# Substitutions in a minibinder against a Methanocella NUDIX hydrolase

The target was a NUDIX hydrolase from Methanocella.

Target sequence: MADRFVVYCCGLVFDDGRLLIVKHKKSQWGNRWALPGGRLRPGERFQHCVETMVERETSCSVKAVRQITTSMSYHDSSILDRHAVLIFYLCKYMYGEPRAGDGIEAAIWADEELFTGLARDLDMPYQFIEAVSALCINATSFRELSFDFKKPESIFRGMILD

Starting binder sequence: MDKQKELMLEYAENSKSFTEEEKKEIISLLKEFHKKIKKEINKETVEFGMDAFDRILKIAKKHPNSFAARMIVAYVKLTTAYAIKKKKKQ

Binding was judged from predicted interfaces, so structures and outcomes alike were computed rather than measured.

## The rim and the hydrophobic core

The substitution N14->L, in binder helix 1, lowered predicted affinity relative to the starting design. N14 had only grazed target D76 and S77, and the variant could not be placed reliably on the target. Leucine may have been a poor match for this polar rim, and the starting design was kept.

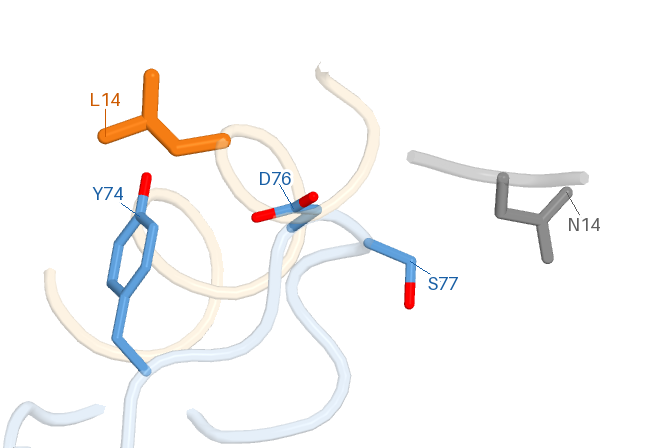
N14->L overlaid on the earlier pose near target Y74, D76 and S77, with the old side chain gray, the new one orange and target residues blue. In every panel, a dashed line is a polar contact in that particular model; the description keeps to bonds found in a majority of the models.

L78->E, in helix 4, also gave lower predicted affinity and was discarded. L78 had rested against target M124 and V132, whereas the variant had no dependable binding mode. Burying a carboxylate among these nonpolar side chains was probably unfavorable.

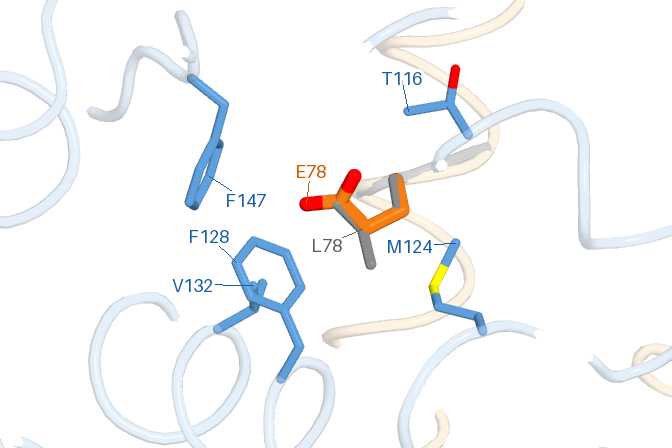
L78->E overlaid on the earlier pose, with target M124, F128, V132 and F147.

Predicted affinity fell with D2->E + M50->S + F67->Y, leaving the starting design in place. Binder loop residue D2 had made no lasting contact, but M50 in helix 3 had touched target F142 and R143, and F67 in helix 4 had met target Y74 and H75. The variant's placement was uncertain. Serine may have left target F142 less well covered, although the substitutions were not tested separately.

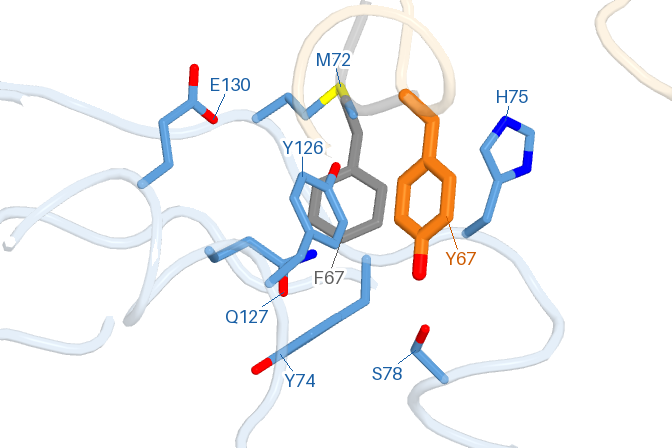
F67->Y with target residues including Y74, H75, Y126 and E130.

## The ends of helix 4 and the adjoining helix 3

A81->E + Y82->W, both in helix 4, raised predicted affinity, and this variant became the best design so far. Binder A81 had scarcely reached target F142, whereas E81 lay against target F142 and F147. W82 retained the tyrosine's contact with target T116. The binder also shifted, and its K85 gained a salt bridge to target D148. Closer engagement of this target loop may explain the gain, but neither substitution could be credited alone.

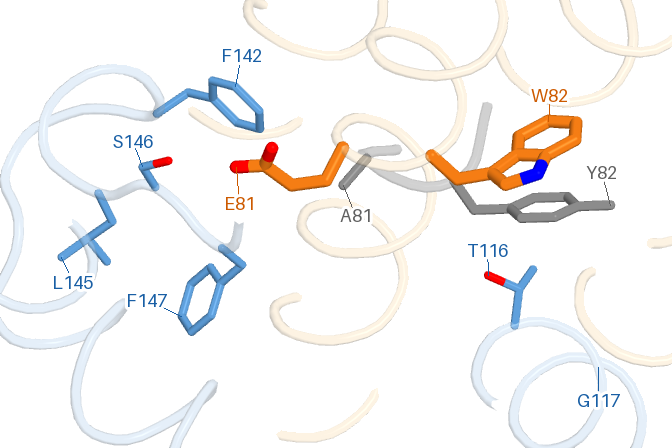
A81->E + Y82->W with target T116, F142, S146 and F147.

Adding D54->Q + F67->R + K85->R gave higher predicted affinity again, and all three were carried forward. In the shifted pose, binder F67 had lacked a stable partner, while R67 formed a salt bridge with target E130. Q54 in helix 3 kept the hydrogen bond to the backbone of target F142. R85 kept the salt bridge to target E112 and still touched D148, though without a salt bridge. Binder E81 left target F142, met S146 and hydrogen-bonded to the F147 backbone. The new charge pair and backbone bond were both plausible contributors.

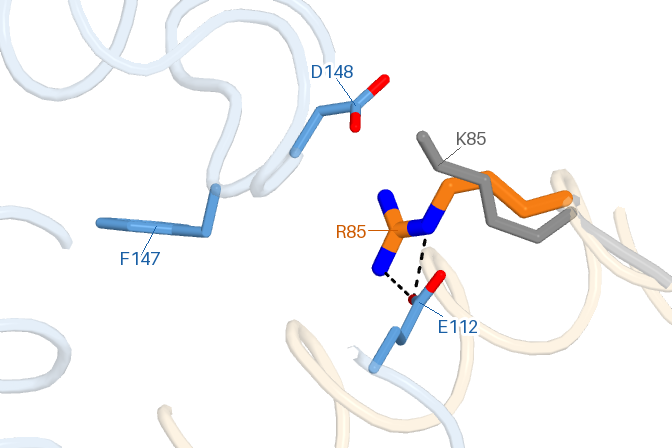
K85->R with target E112, F147 and D148.

## The central face of helices 3 and 4 and its polar flanks

With F53->I in helix 3, predicted affinity was far lower than for the best design so far, and the change was dropped. F53 had sat against target C136 and F142, and no convincing complex emerged with isoleucine. The shorter, branched side chain probably could not replace the flat ring, despite being hydrophobic.

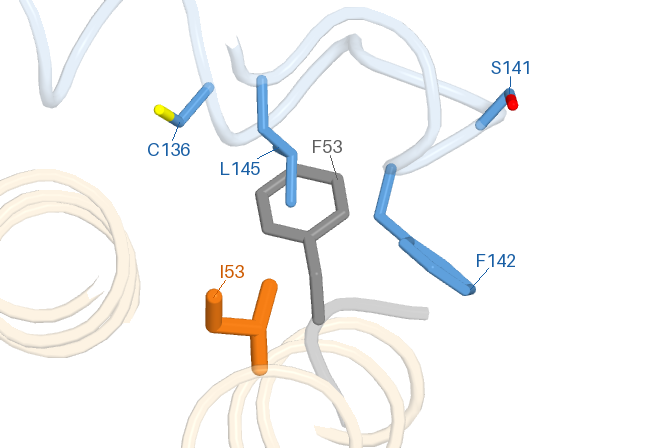
F53->I with target C136, S141, F142 and L145.

R67->A lowered predicted affinity sharply and was not kept. Alanine removed the charged group that had paired with target E130, and the binder's position became uncertain. This single substitution suggested that the arginine helped anchor the start of helix 4.

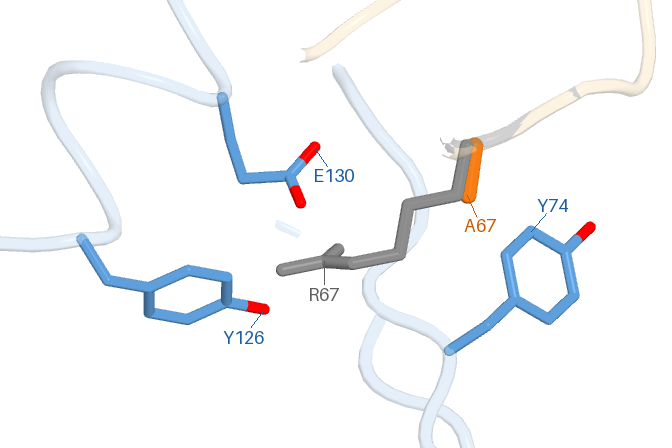
R67->A overlaid on the earlier pose, with target Y74, Y126 and E130.

The helix 4 variant R70->V + K77->R + R85->Q had much lower predicted affinity and was set aside. Binder R70 had touched target S133, and R85 had paired with target E112. K77 had reached among target C136, F142, L145 and F147, hydrogen-bonding to the backbones of F142 and L145. The variant gave no reliable pose. Arginine's broader head may have fitted the lysine site badly, but the loss of charge at positions 70 and 85 could also have mattered.

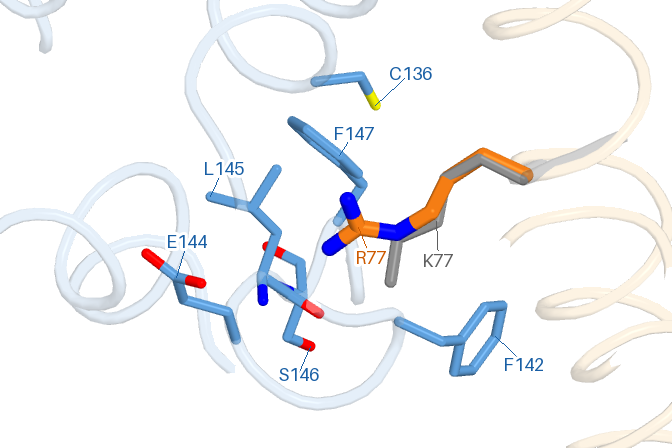
K77->R overlaid on the earlier pose, with target C136, F142, L145 and F147.

A large fall in predicted affinity also ruled out R70->T + M71->P + R85->K. Binder R70 and M71 had contacted target S133 and I129, respectively, and R85 had met target E112 and D148. New contacts could not be assigned with confidence. Proline was a likely cause, since it lacks the backbone amide hydrogen that helices use, whereas lysine at 85 had been accommodated earlier.

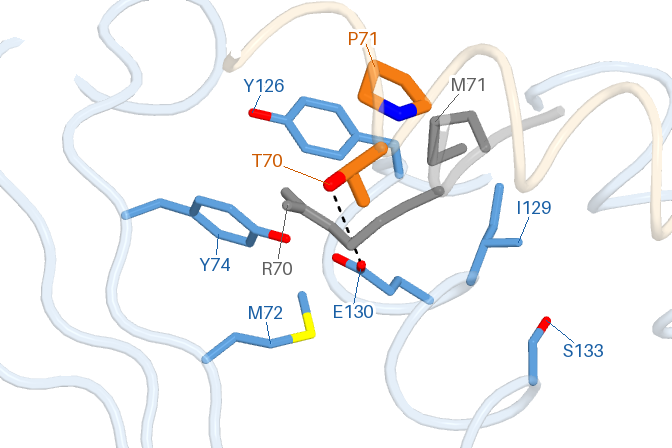
R70->T + M71->P with target Y126, I129, E130 and S133.

For Q54->D + R67->E + E81->L, predicted affinity was far lower, so the best design so far stood. Binder D54 preserved the bond to the target F142 backbone. E67 lost the salt bridge to target E130 and merely brushed Y74, while L81 lay against target F142 and F147 without the hydrogen bond to F147. Binder K77, L78 and R85 also lost some packing, although F53, L57 and W82 gained some. The added packing apparently could not offset a charge reversal near target E130 and the missing backbone bond.

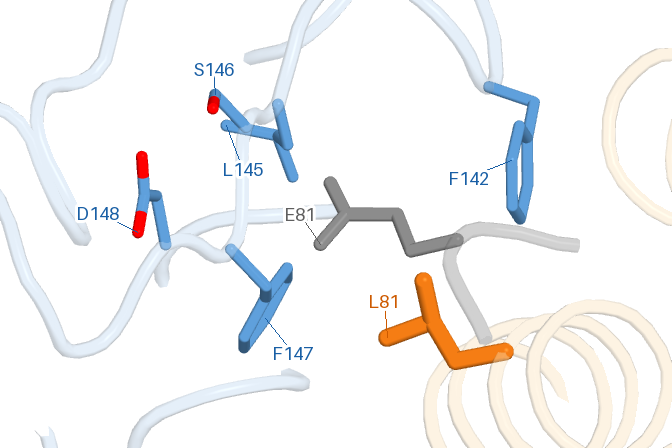
E81->L with target F142, S146, F147 and D148.

## Helix 1

K5->H produced much higher predicted affinity, making this variant the best design so far. Neither lysine nor histidine at this helix 1 position made a persistent contact with the target. The neighboring binder residue Q4 lost its hydrogen bond to the backbone of target A119 and its contact with target R120. These contacts did not explain the improvement.

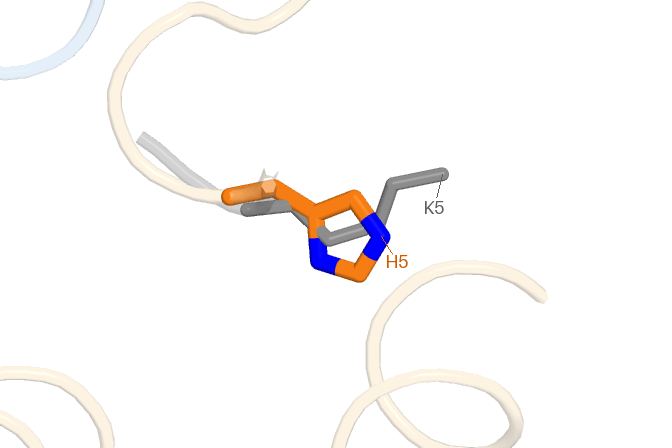
K5->H, with no target residue near enough to be drawn.

## Around target C136 and the following loop

Against the design carrying H5, F53->L + V73->A gave far lower predicted affinity and was rejected. Binder F53 had contacted target C136, S141 and F142, with V73 meeting the same cysteine from helix 4. The variant lacked a well-defined pose. Both replacements were smaller, so they may have left a gap where helices 3 and 4 closed over target C136.

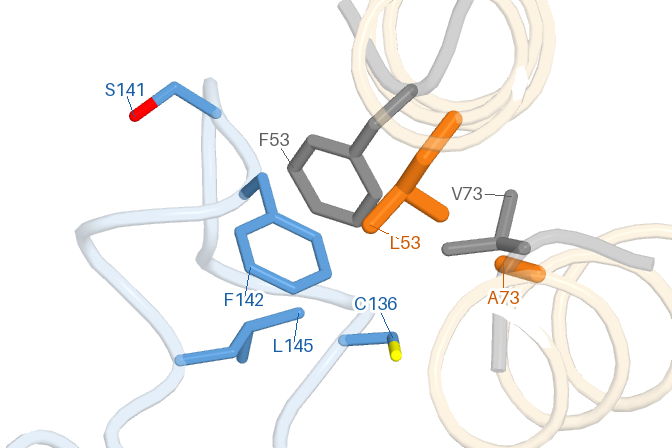
F53->L + V73->A with target C136, S141, F142 and L145.

Predicted affinity dropped steeply with V73->E + E81->K + K88->R, and none of these was retained. Binder V73 had touched target C136, E81 had engaged target S146 and F147, and K88 had only skimmed target D162. No trustworthy placement was found. A charge at the nonpolar position 73 and a charge reversal at 81 seemed likelier causes than the conservative change at 88.

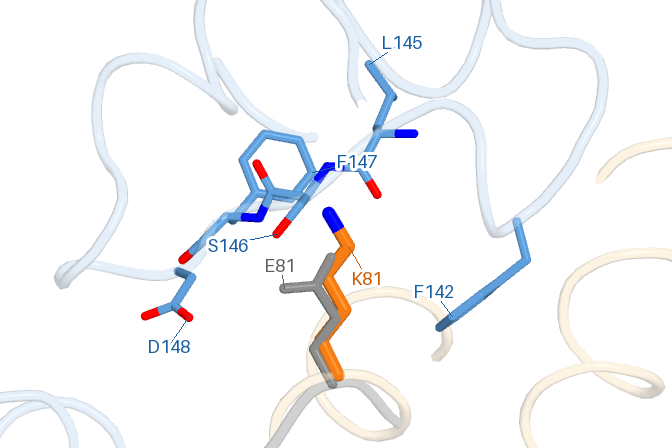
E81->K overlaid on the earlier pose, with target S146, F147 and D148.

Q54->D + V73->I + E81->A likewise left predicted affinity much lower and was not adopted. Binder D54 made the same contacts as Q54, I73 reached target S133 as well as C136, and R70 gained a salt bridge to target E130. However, A81 lost the contacts with target S146 and F147, including the backbone bond, and R85 lost its packing against target D148. The losses along this loop offered an explanation, although an effect of D54 or the bulkier I73 could not be excluded.

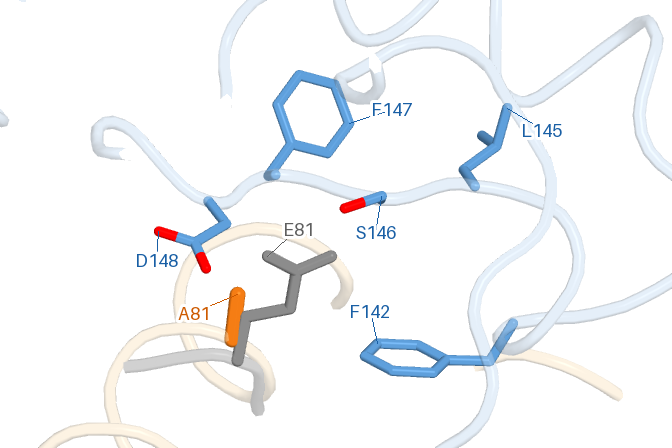
E81->A with target F142, S146, F147 and D148.

## The target helices bearing E112 and E130

The combination L7->Q + L78->K + R85->Q greatly lowered predicted affinity and was discarded. Binder L7 in helix 1 had leaned on target L122, L78 had nestled among target F128, V132 and F147, and R85 had paired with target E112. The resulting complex was too uncertain to interpret. As with glutamate earlier, a charge at position 78 probably clashed with its hydrophobic surroundings, though the other substitutions also removed potentially useful chemistry.

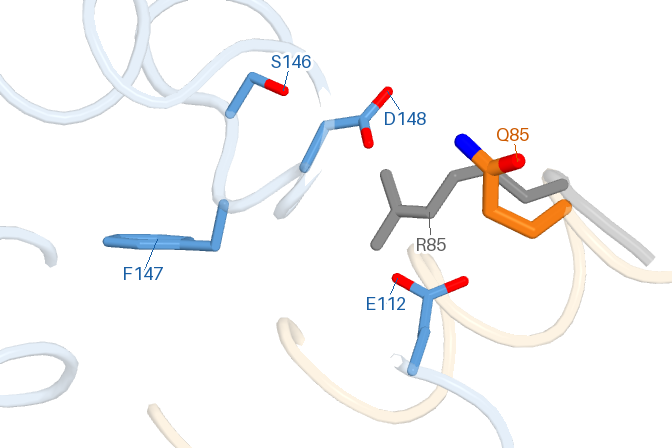
R85->Q overlaid on the earlier pose, with target E112, F147 and D148.

With F53->W + R85->F, predicted affinity was again far lower, and the best design so far was unchanged. The binder moved, leaving W53 without the contacts that F53 had made with target C136, S141 and F142. F85 touched target E112 but could not form a salt bridge. Binder Q54 also lost its hold on target S141 and F142, and binder K3 its contact with target L122. Tryptophan may have been too large for the site, but its effect was inseparable from the lost charge pair.

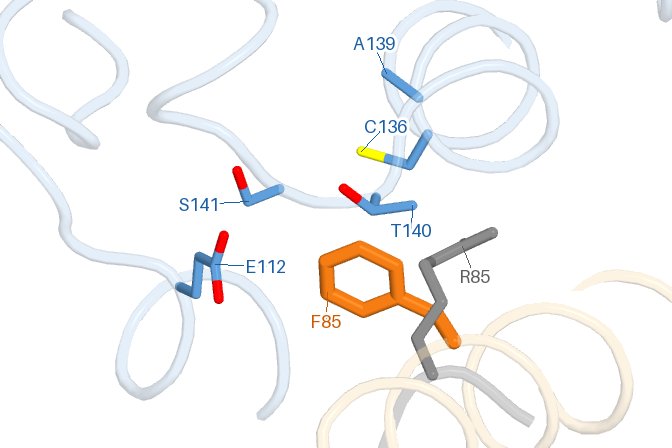
R85->F, with the old binder overlaid on the new pose, and target E112, C136, T140 and S141.

R67->Y resulted in much lower predicted affinity, so arginine was retained. Binder R67 had lain against target Y126, hydrogen-bonded to it and formed a salt bridge with target E130. Tyrosine kept only the packing against Y126. Binder R70 took up a salt bridge to target E130 and Q4 engaged target R120, but E81 lost its contact with target S146 and its bond to the F147 backbone. Together with the alanine result, this suggested that position 67 needed both reach and positive charge.

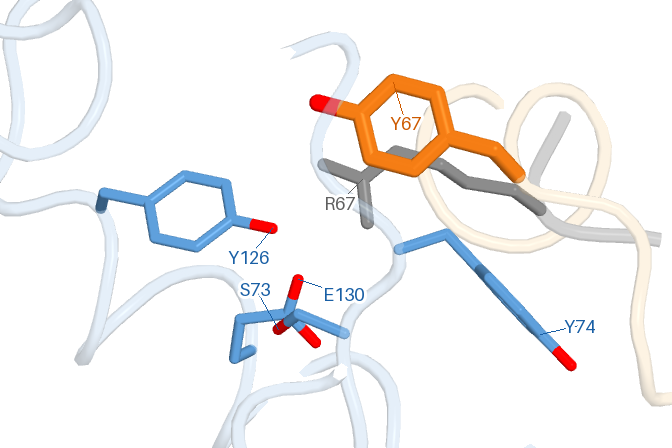
R67->Y with target Y74, Y126 and E130.

## The whole interface

The best design overall carried K5->H + D54->Q + F67->R + A81->E + Y82->W + K85->R. Its predicted affinity was far higher than that of the starting design, and its interface was modelled with confidence.

Final binder sequence: MDKQHELMLEYAENSKSFTEEEKKEIISLLKEFHKKIKKEINKETVEFGMDAFQRILKIAKKHPNSRAARMIVAYVKLTTEWAIRKKKKQ

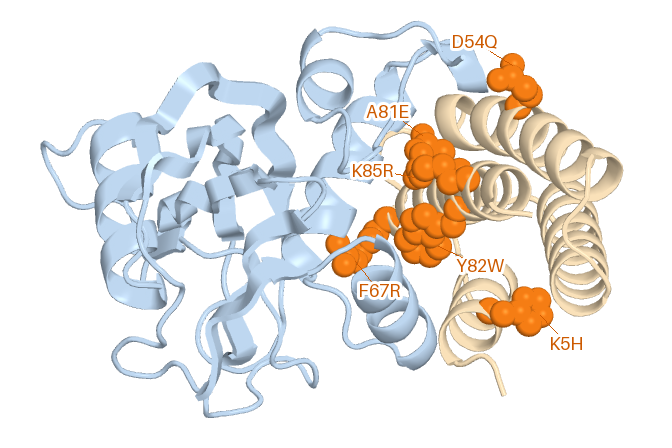
The final complex, with the target pale blue, the binder pale orange and side chains that differ from the start shown as orange spheres.

The predictions favored a closely fitted hydrophobic center on binder helices 3 and 4. Phenylalanine at 53 suited target C136 and F142, and leucine at 78 suited target F128, V132 and F147, supported by binder M50, M71 and V73. Binder K77, Q54 and E81 supplied hydrogen bonds to the backbone of the target loop from F142 to F147, although these positions were only varied in combinations. At the flanks, the favored designs placed arginine at 67 opposite target E130 and a positive side chain at 85 opposite target E112. Histidine at binder position 5 was strongly favored for no evident structural reason.

The predictions disfavored leucine at binder position 14, isoleucine at 53, alanine or tyrosine at 67, and glutamate at 78, each tested alone. Less directly, the combined variants argued against other size changes at 53, proline at 71, a charge at 73 or 78, and the loss of K77, E81 or the positive charge at 85.